User: The target is a bacterial WGR domain-containing protein.

Target sequence: MDFEQAPDSFGYIVFDRTDREADARRFYMIAWQSTLLDDGAVVRVFGRKGRWKRIITTPYPSLQAAWPLIRATVKTRLRHQYRIVESG

Starting minibinder: MKLKKLTKKELKKELVDIVNKSKSPKEAVKKLAKVHKDILKQFKKNPKKKAKILNEVFGVLKDADSKDDVKEALDDYVNQVMILLKQ

The predicted pose of the binder on its target:
Amino acid sequence: MDFEQAPDSFGYIVFDRTDREADARRFYMIAWQSTLLDDGAVVRVFGRKGRWKRIITTPYPSLQAAWPLIRATVKTRLRHQYRIVESG
Amino acid sequence: MKLKKLTKKELKKELVDIVNKSKSPKEAVKKLAKVHKDILKQFKKNPKKKAKILNEVFGVLKDADSKDDVKEALDDYVNQVMILLKQ
């Protein structure tokens, strides 16, 4: 994800990373959930598979306004060696 | 700390250093909470809305069971801080 300008649409990306410990699996999802009125929220869901998860929901008036957060989040996950395992 | 003078990388390093010097995740979060309050005072536009957003992200750190999990959560925290400064 290297675009500076927001795309016309964004669904979601799911990342995972397996730590060296056999039972330490991390996951991270970021999604854009829009309404019928163009506004929406960035939803981030992450944690350790089978252990715990957290959900952060941040409202934005448009995908364009949300894009800086989405772009930064994706770049950070890739930098920390998470792999994309699903996208829509 | 003055956020206008820090890059994302420099801010991340300062917060990670606090965690590394702490003896437990609870101690780290207590120290980070003081920095968090200072950061919230530096938002000029829509400070109440920005505080609501950043408080939710900071809450992830408070639930962490290990220093490693605190450090993982700092990535989202730092990203959110830098975005809110520009808005």

All structures and binding effects here are model predictions, not experimental findings.

What does I53V+E72N do to the binder?

Model: Predicted binding is greatly reduced, so the starting design remains the incumbent. In binder helix 3, valine keeps position 53 against target T58. In helix 4, E72 forms salt bridges with target R17 and R77, lies against R26 and hydrogen-bonds to Y82, whereas asparagine only grazes the arginines. Losing an acid amid so much positive charge is the likelier cause, though the changes are not separated.

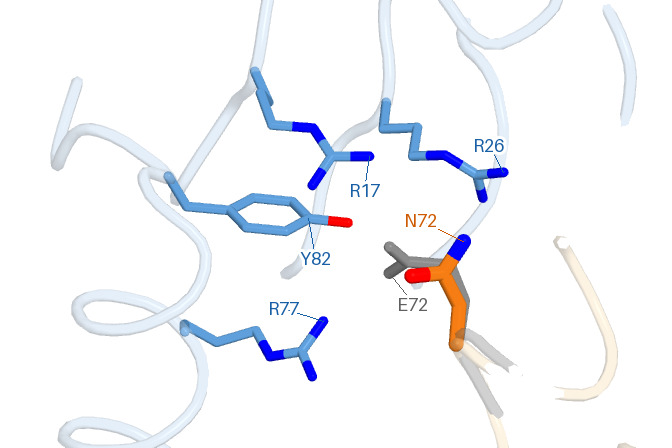
E72N near target R17, R26, R77 and Y82, with the old side chain gray, the new one orange and target residues blue. The close-ups each come from a single predicted structure, whose polar contacts are dashed; the text goes by what most predictions agree on, which may be fewer bonds.

User: What about I53S+D75Y+D76I+N79Y?

Model: This is computed to be highly unfavorable, and the model cannot place the binder with confidence. In the incumbent's helix 4, D75 pairs with target R77 and hydrogen-bonds to H80, while D76 and N79 hydrogen-bond to target Y28 and T76, respectively. Trading these small polar groups for bulkier, uncharged ones plausibly disrupts that face, and serine offers target T58 less surface.

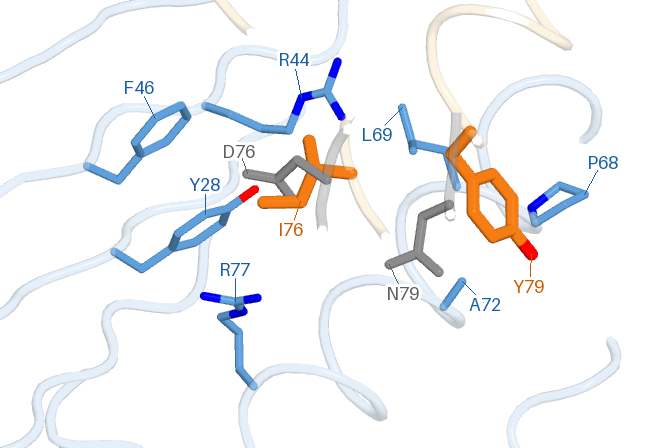
D76I and N79Y among target Y28, R44, L69, A72 and R77.

User: How does V60Y+N79H fare?

Model: It badly underperforms in silico, with no reliable bound arrangement. Binder V60, in helix 3, nestles against F46, R54 and I56 on the target's sheet, and binder N79 lies against A72 on the target's helix. Rings may be too bulky at either site.

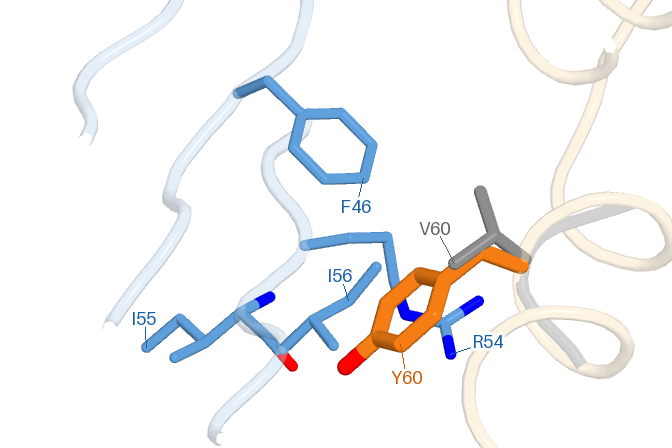
V60Y laid onto the earlier pose, beside target F46, R54 and I56.

User: And V60N+D69N+E72Y+I83L?

Model: The design is predicted to bind far more weakly, and its placement is uncertain. It removes both E72 and D69, the helix 4 acid that bridges target R26 and R48. It also puts a polar amide at binder V60's largely hydrophobic site and reshapes I83, which rests on target P68 and L69. Several of these could contribute.

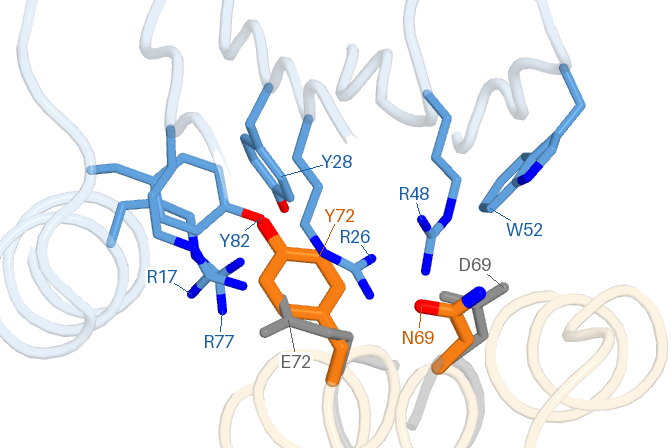
E72Y and D69N laid onto the earlier pose, near target R17, R26, R48 and Y82.

User: What happens with K31R+L61F+N79T+I83L?

Model: Predicted binding is essentially unchanged, and the incumbent stays. Binder positions 31 and 61 make no lasting target contact before or after. Leucine at 83 keeps the packing against target P68 and L69, while threonine at 79 gives up the hydrogen bond to target T76, which therefore seems dispensable. Target R77 switches from binder E72 and D75 to D76, suggesting that neighboring acids can share it.

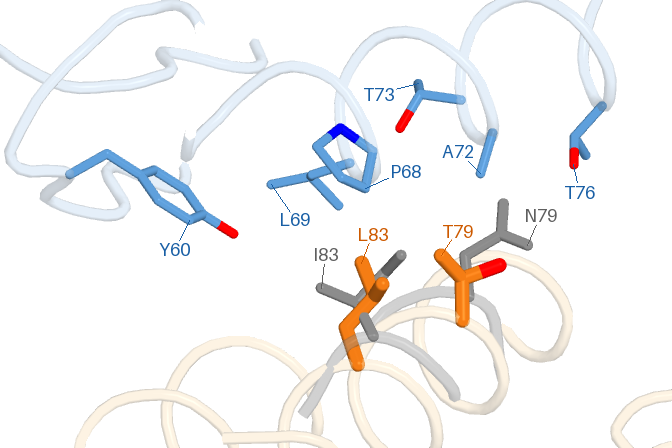
I83L and N79T near target P68, L69, A72 and T76.

User: What is the effect of N46D+K49R+L61F+D65K?

Model: It is computed to be roughly neutral and is not kept. Binder loop positions 46 and 65 and helix 3 position 61 have no persistent target contact either way, and R49 only brushes target P59 and Y60. Sitting outside the main interface probably explains why even a charge reversal is tolerated.

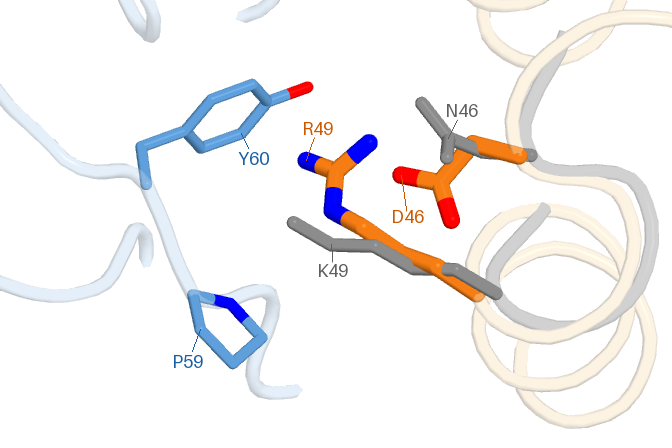
K49R and N46D, shown with target P59 and Y60.

User: What about E72R+Q87H?

Model: This is expected to hurt severely. Arginine at binder position 72 lies against target H80, but it loses the glutamate's salt bridges and brings positive charge close to target R17. Binder E56 and V60 also lose their packing on target I56. The terminal residue 87 hardly reaches the target in either form, so the charge reversal is the probable cause.

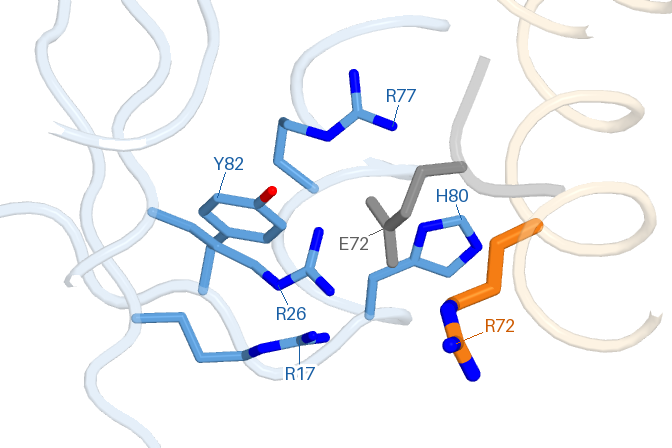
E72R among target R17, R26, R77, H80 and Y82.

User: How does E56K+E72M compare?

Model: Predicted binding is sharply reduced. Methionine at binder position 72 still lies against target R26, but it cannot form the salt bridges or keep the hydrogen bond to Y82, suggesting that packing alone is insufficient. In helix 3, E56 rests on target I56, whereas lysine only skims T57, so both changes may cost something.

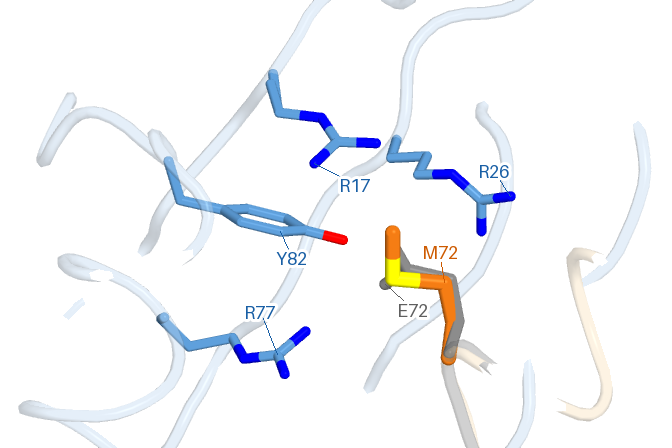
E72M beside target R17, R26, R77 and Y82.

User: And K8M+E56R?

Model: It underperforms in silico, plainly though not drastically. Methionine in binder helix 1 removes a positive charge near target R79, which should be harmless or useful. Arginine at 56, like lysine, leaves target I56 and only grazes T57. New contacts elsewhere, including binder D76 with target R44, do not make up the difference. A base at 56 probably suits this arginine-rich target poorly.

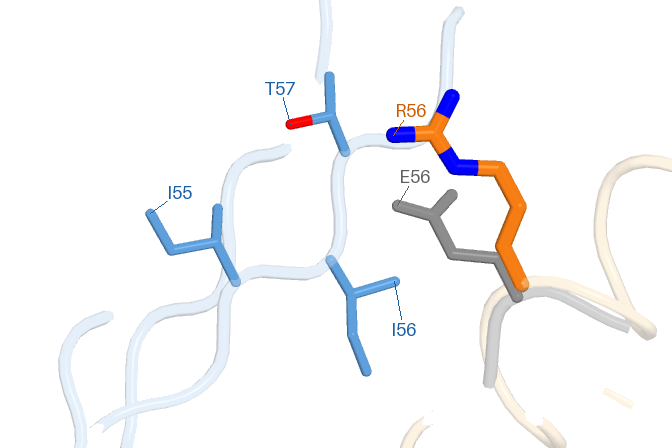
E56R near target I55, I56 and T57.

User: What does V60L+D69E do?

Model: Predicted binding is about the same, so the incumbent stands. Glutamate at binder position 69 preserves the salt bridges to target R26 and R48, suggesting that charge matters more than length there. Leucine at 60 keeps contact with target F46 but not R54 or I56, while binder D65 gains a salt bridge to target R48. Losses and gains may balance.

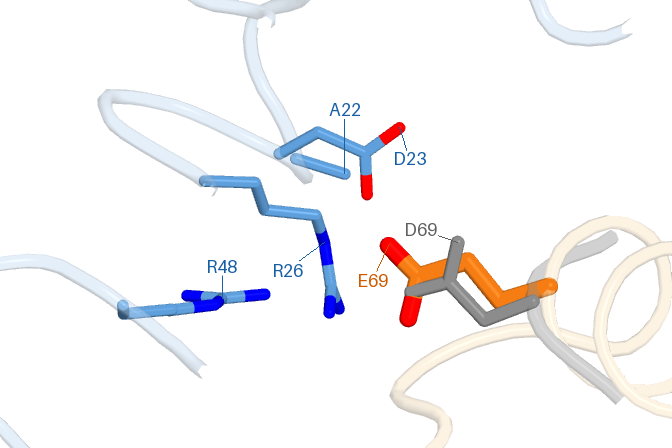
D69E near target R26 and R48, with the old binder laid onto the new pose.

User: What about V60T+N79R?

Model: The pair is computed to be strongly unfavorable, and no dependable pose emerges. Threonine matches valine's size but brings a hydroxyl to the patch around target F46 and I56. Arginine at binder position 79 puts a long, positive side chain where asparagine fits against target A72. Either could be responsible.

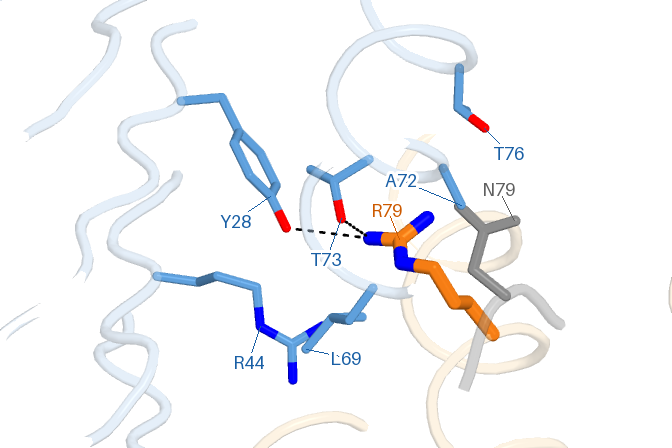
N79R among target Y28, R44, A72 and T76.

User: How does K12H+V60T+D76F+Q80K do?

Model: It is predicted to bind much more weakly, again without a trustworthy placement. Besides repeating V60T, it removes binder D76's hydrogen bond to target Y28 and replaces Q80, which hydrogen-bonds to target R44, with a lysine that could repel that arginine. Binder K12 scarcely meets target H80, so it probably matters least.

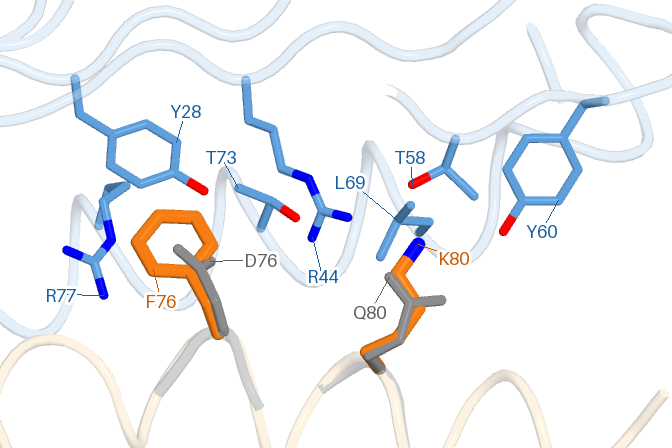
D76F and Q80K laid onto the earlier pose, near target Y28, R44 and R77.

User: What happens with I53Q+D75E?

Model: This outperforms the incumbent in silico and takes its place. Glutamine at binder position 53 keeps the packing on target T58. The longer acid at 75 still lies against target T76 and hydrogen-bonds to H80, but pairs with R79 instead of R77. Target R77 also loses binder E72 and gains D76. Spreading the acids over more arginines may help, though neither change is tested alone.

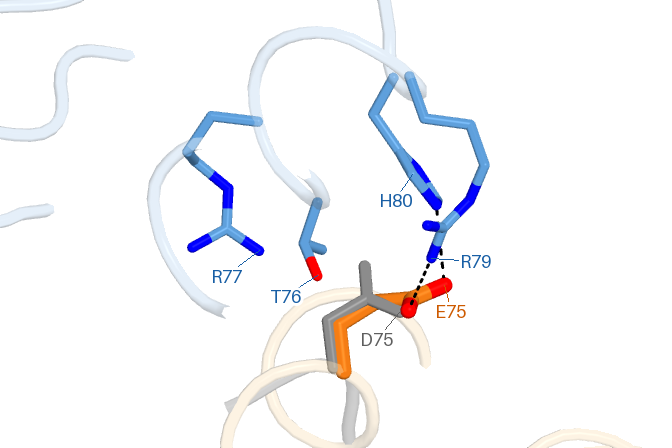
D75E beside target T76, R77, R79 and H80.

User: On that incumbent, what does V57L+D69F+E72D+E75K do?

Model: Predicted binding is drastically reduced, and the model finds no convincing pose. Binder position 69 loses the charge that pairs with target R26 and R48, and 75 turns positive beside target R79. The shorter acid at 72 may fall short of target R17 and Y82, while 57, lightly touching target R44 and I56, grows. The charge changes are plausible culprits, so this says little about E72D itself.

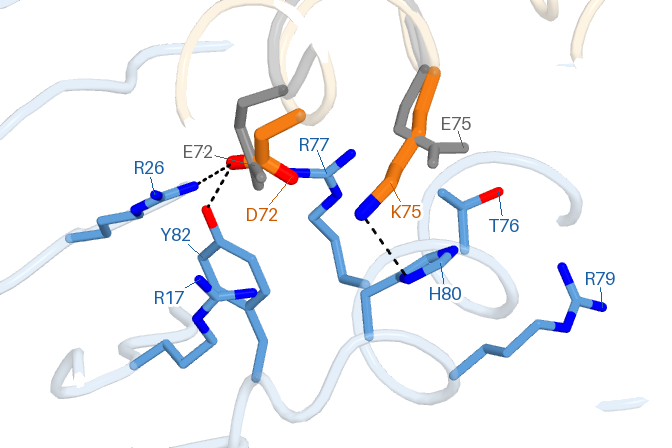
E72D and E75K near target R17, R26, R79, H80 and Y82.

User: And D63Q+E75D?

Model: It is expected to make little difference and is not carried forward. In binder helix 3, glutamine at 63 trades the salt bridge with target R54 for hydrogen bonds and packing with the same residue. Aspartate at 75 returns to target R77 and keeps its hydrogen bond to H80. Either acid seems workable there, which leaves the source of the gain from I53Q+D75E uncertain.

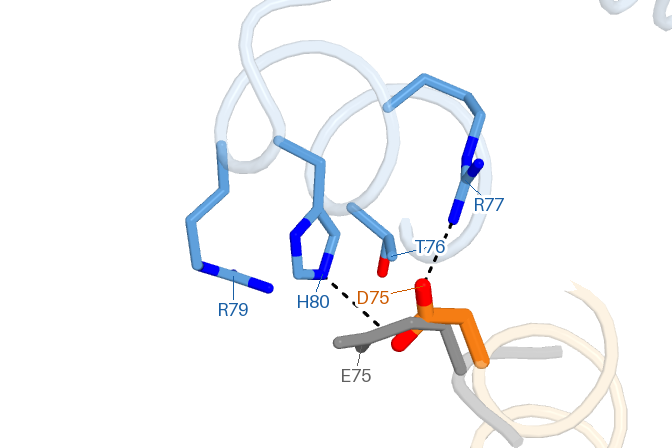
E75D beside target T76, R77, R79 and H80.

User: What about D65P+A73D+N79I+Q80D?

Model: Predicted binding is improved, and this becomes the incumbent. Binder positions 65 and 73 previously have no steady contact; now the loop proline rests on target W52, and D73 in helix 4 pairs with target R26. Binder D80 turns a hydrogen bond to target R44 into a salt bridge. Isoleucine at 79 gives up the hydrogen bond to target T76 and packs against both A72 and T76. Better charge matching and added hydrophobic contact probably contribute, but no single change can be credited.

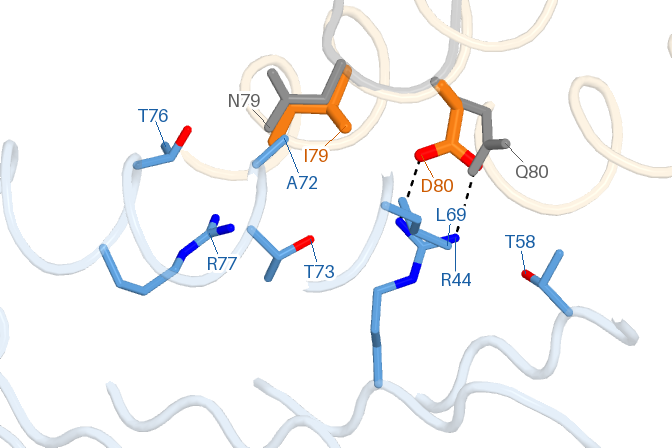
N79I and Q80D near target R44, L69, A72 and T76.

User: Which design is best overall?

Model: The one carrying I53Q+D65P+A73D+D75E+N79I+Q80D. It is predicted to bind far more tightly than the starting design, with a confidently modelled interface.

Final sequence: MKLKKLTKKELKKELVDIVNKSKSPKEAVKKLAKVHKDILKQFKKNPKKKAKQLNEVFGVLKDAPSKDDVKEDLEDYVIDVMILLKQ

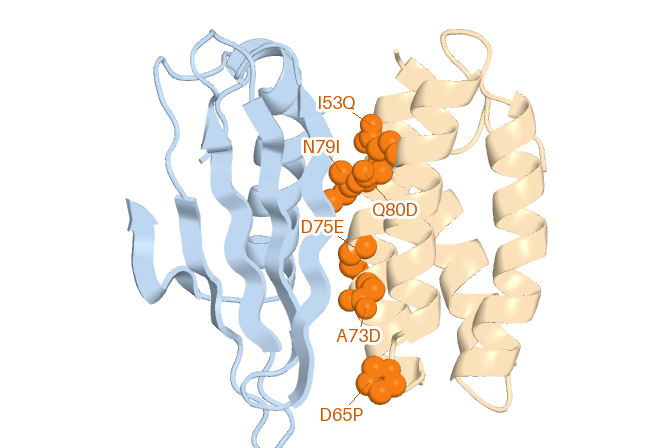
The final complex, with the target pale blue, the binder pale orange and side chains that differ from the start as orange spheres.

User: What does this target want from a binder?

Model: The predictions favor an acidic helix 4 facing the target's arginines. Binder E72, meeting target R17, R26 and Y82, has the strongest support, since every design replacing it fares far worse, though always alongside other changes. Either acid works at binder position 69, facing target R26 and R48, and at 75, facing target H80. The best design also pairs binder D73 with target R26, D76 with Y28 and R77, and D80 with R44.

Around those charges, the predictions favor modest hydrophobic side chains: valine or leucine at binder position 60 against target F46, and isoleucine or leucine at 83 against target L69. The best design adds binder I79 against target A72 and T76, and P65 against target W52. It also keeps binder E56 on target I56, Q53 on T58 and D63 on R54, where glutamine appears acceptable too.

The predictions disfavor designs that strip acids from helix 4, put bases at binder positions 56, 72, 75 or 80, place polar or aromatic residues at 60, or put rings or arginine at 79. Most of these appear only in combinations, so their individual costs remain inferences.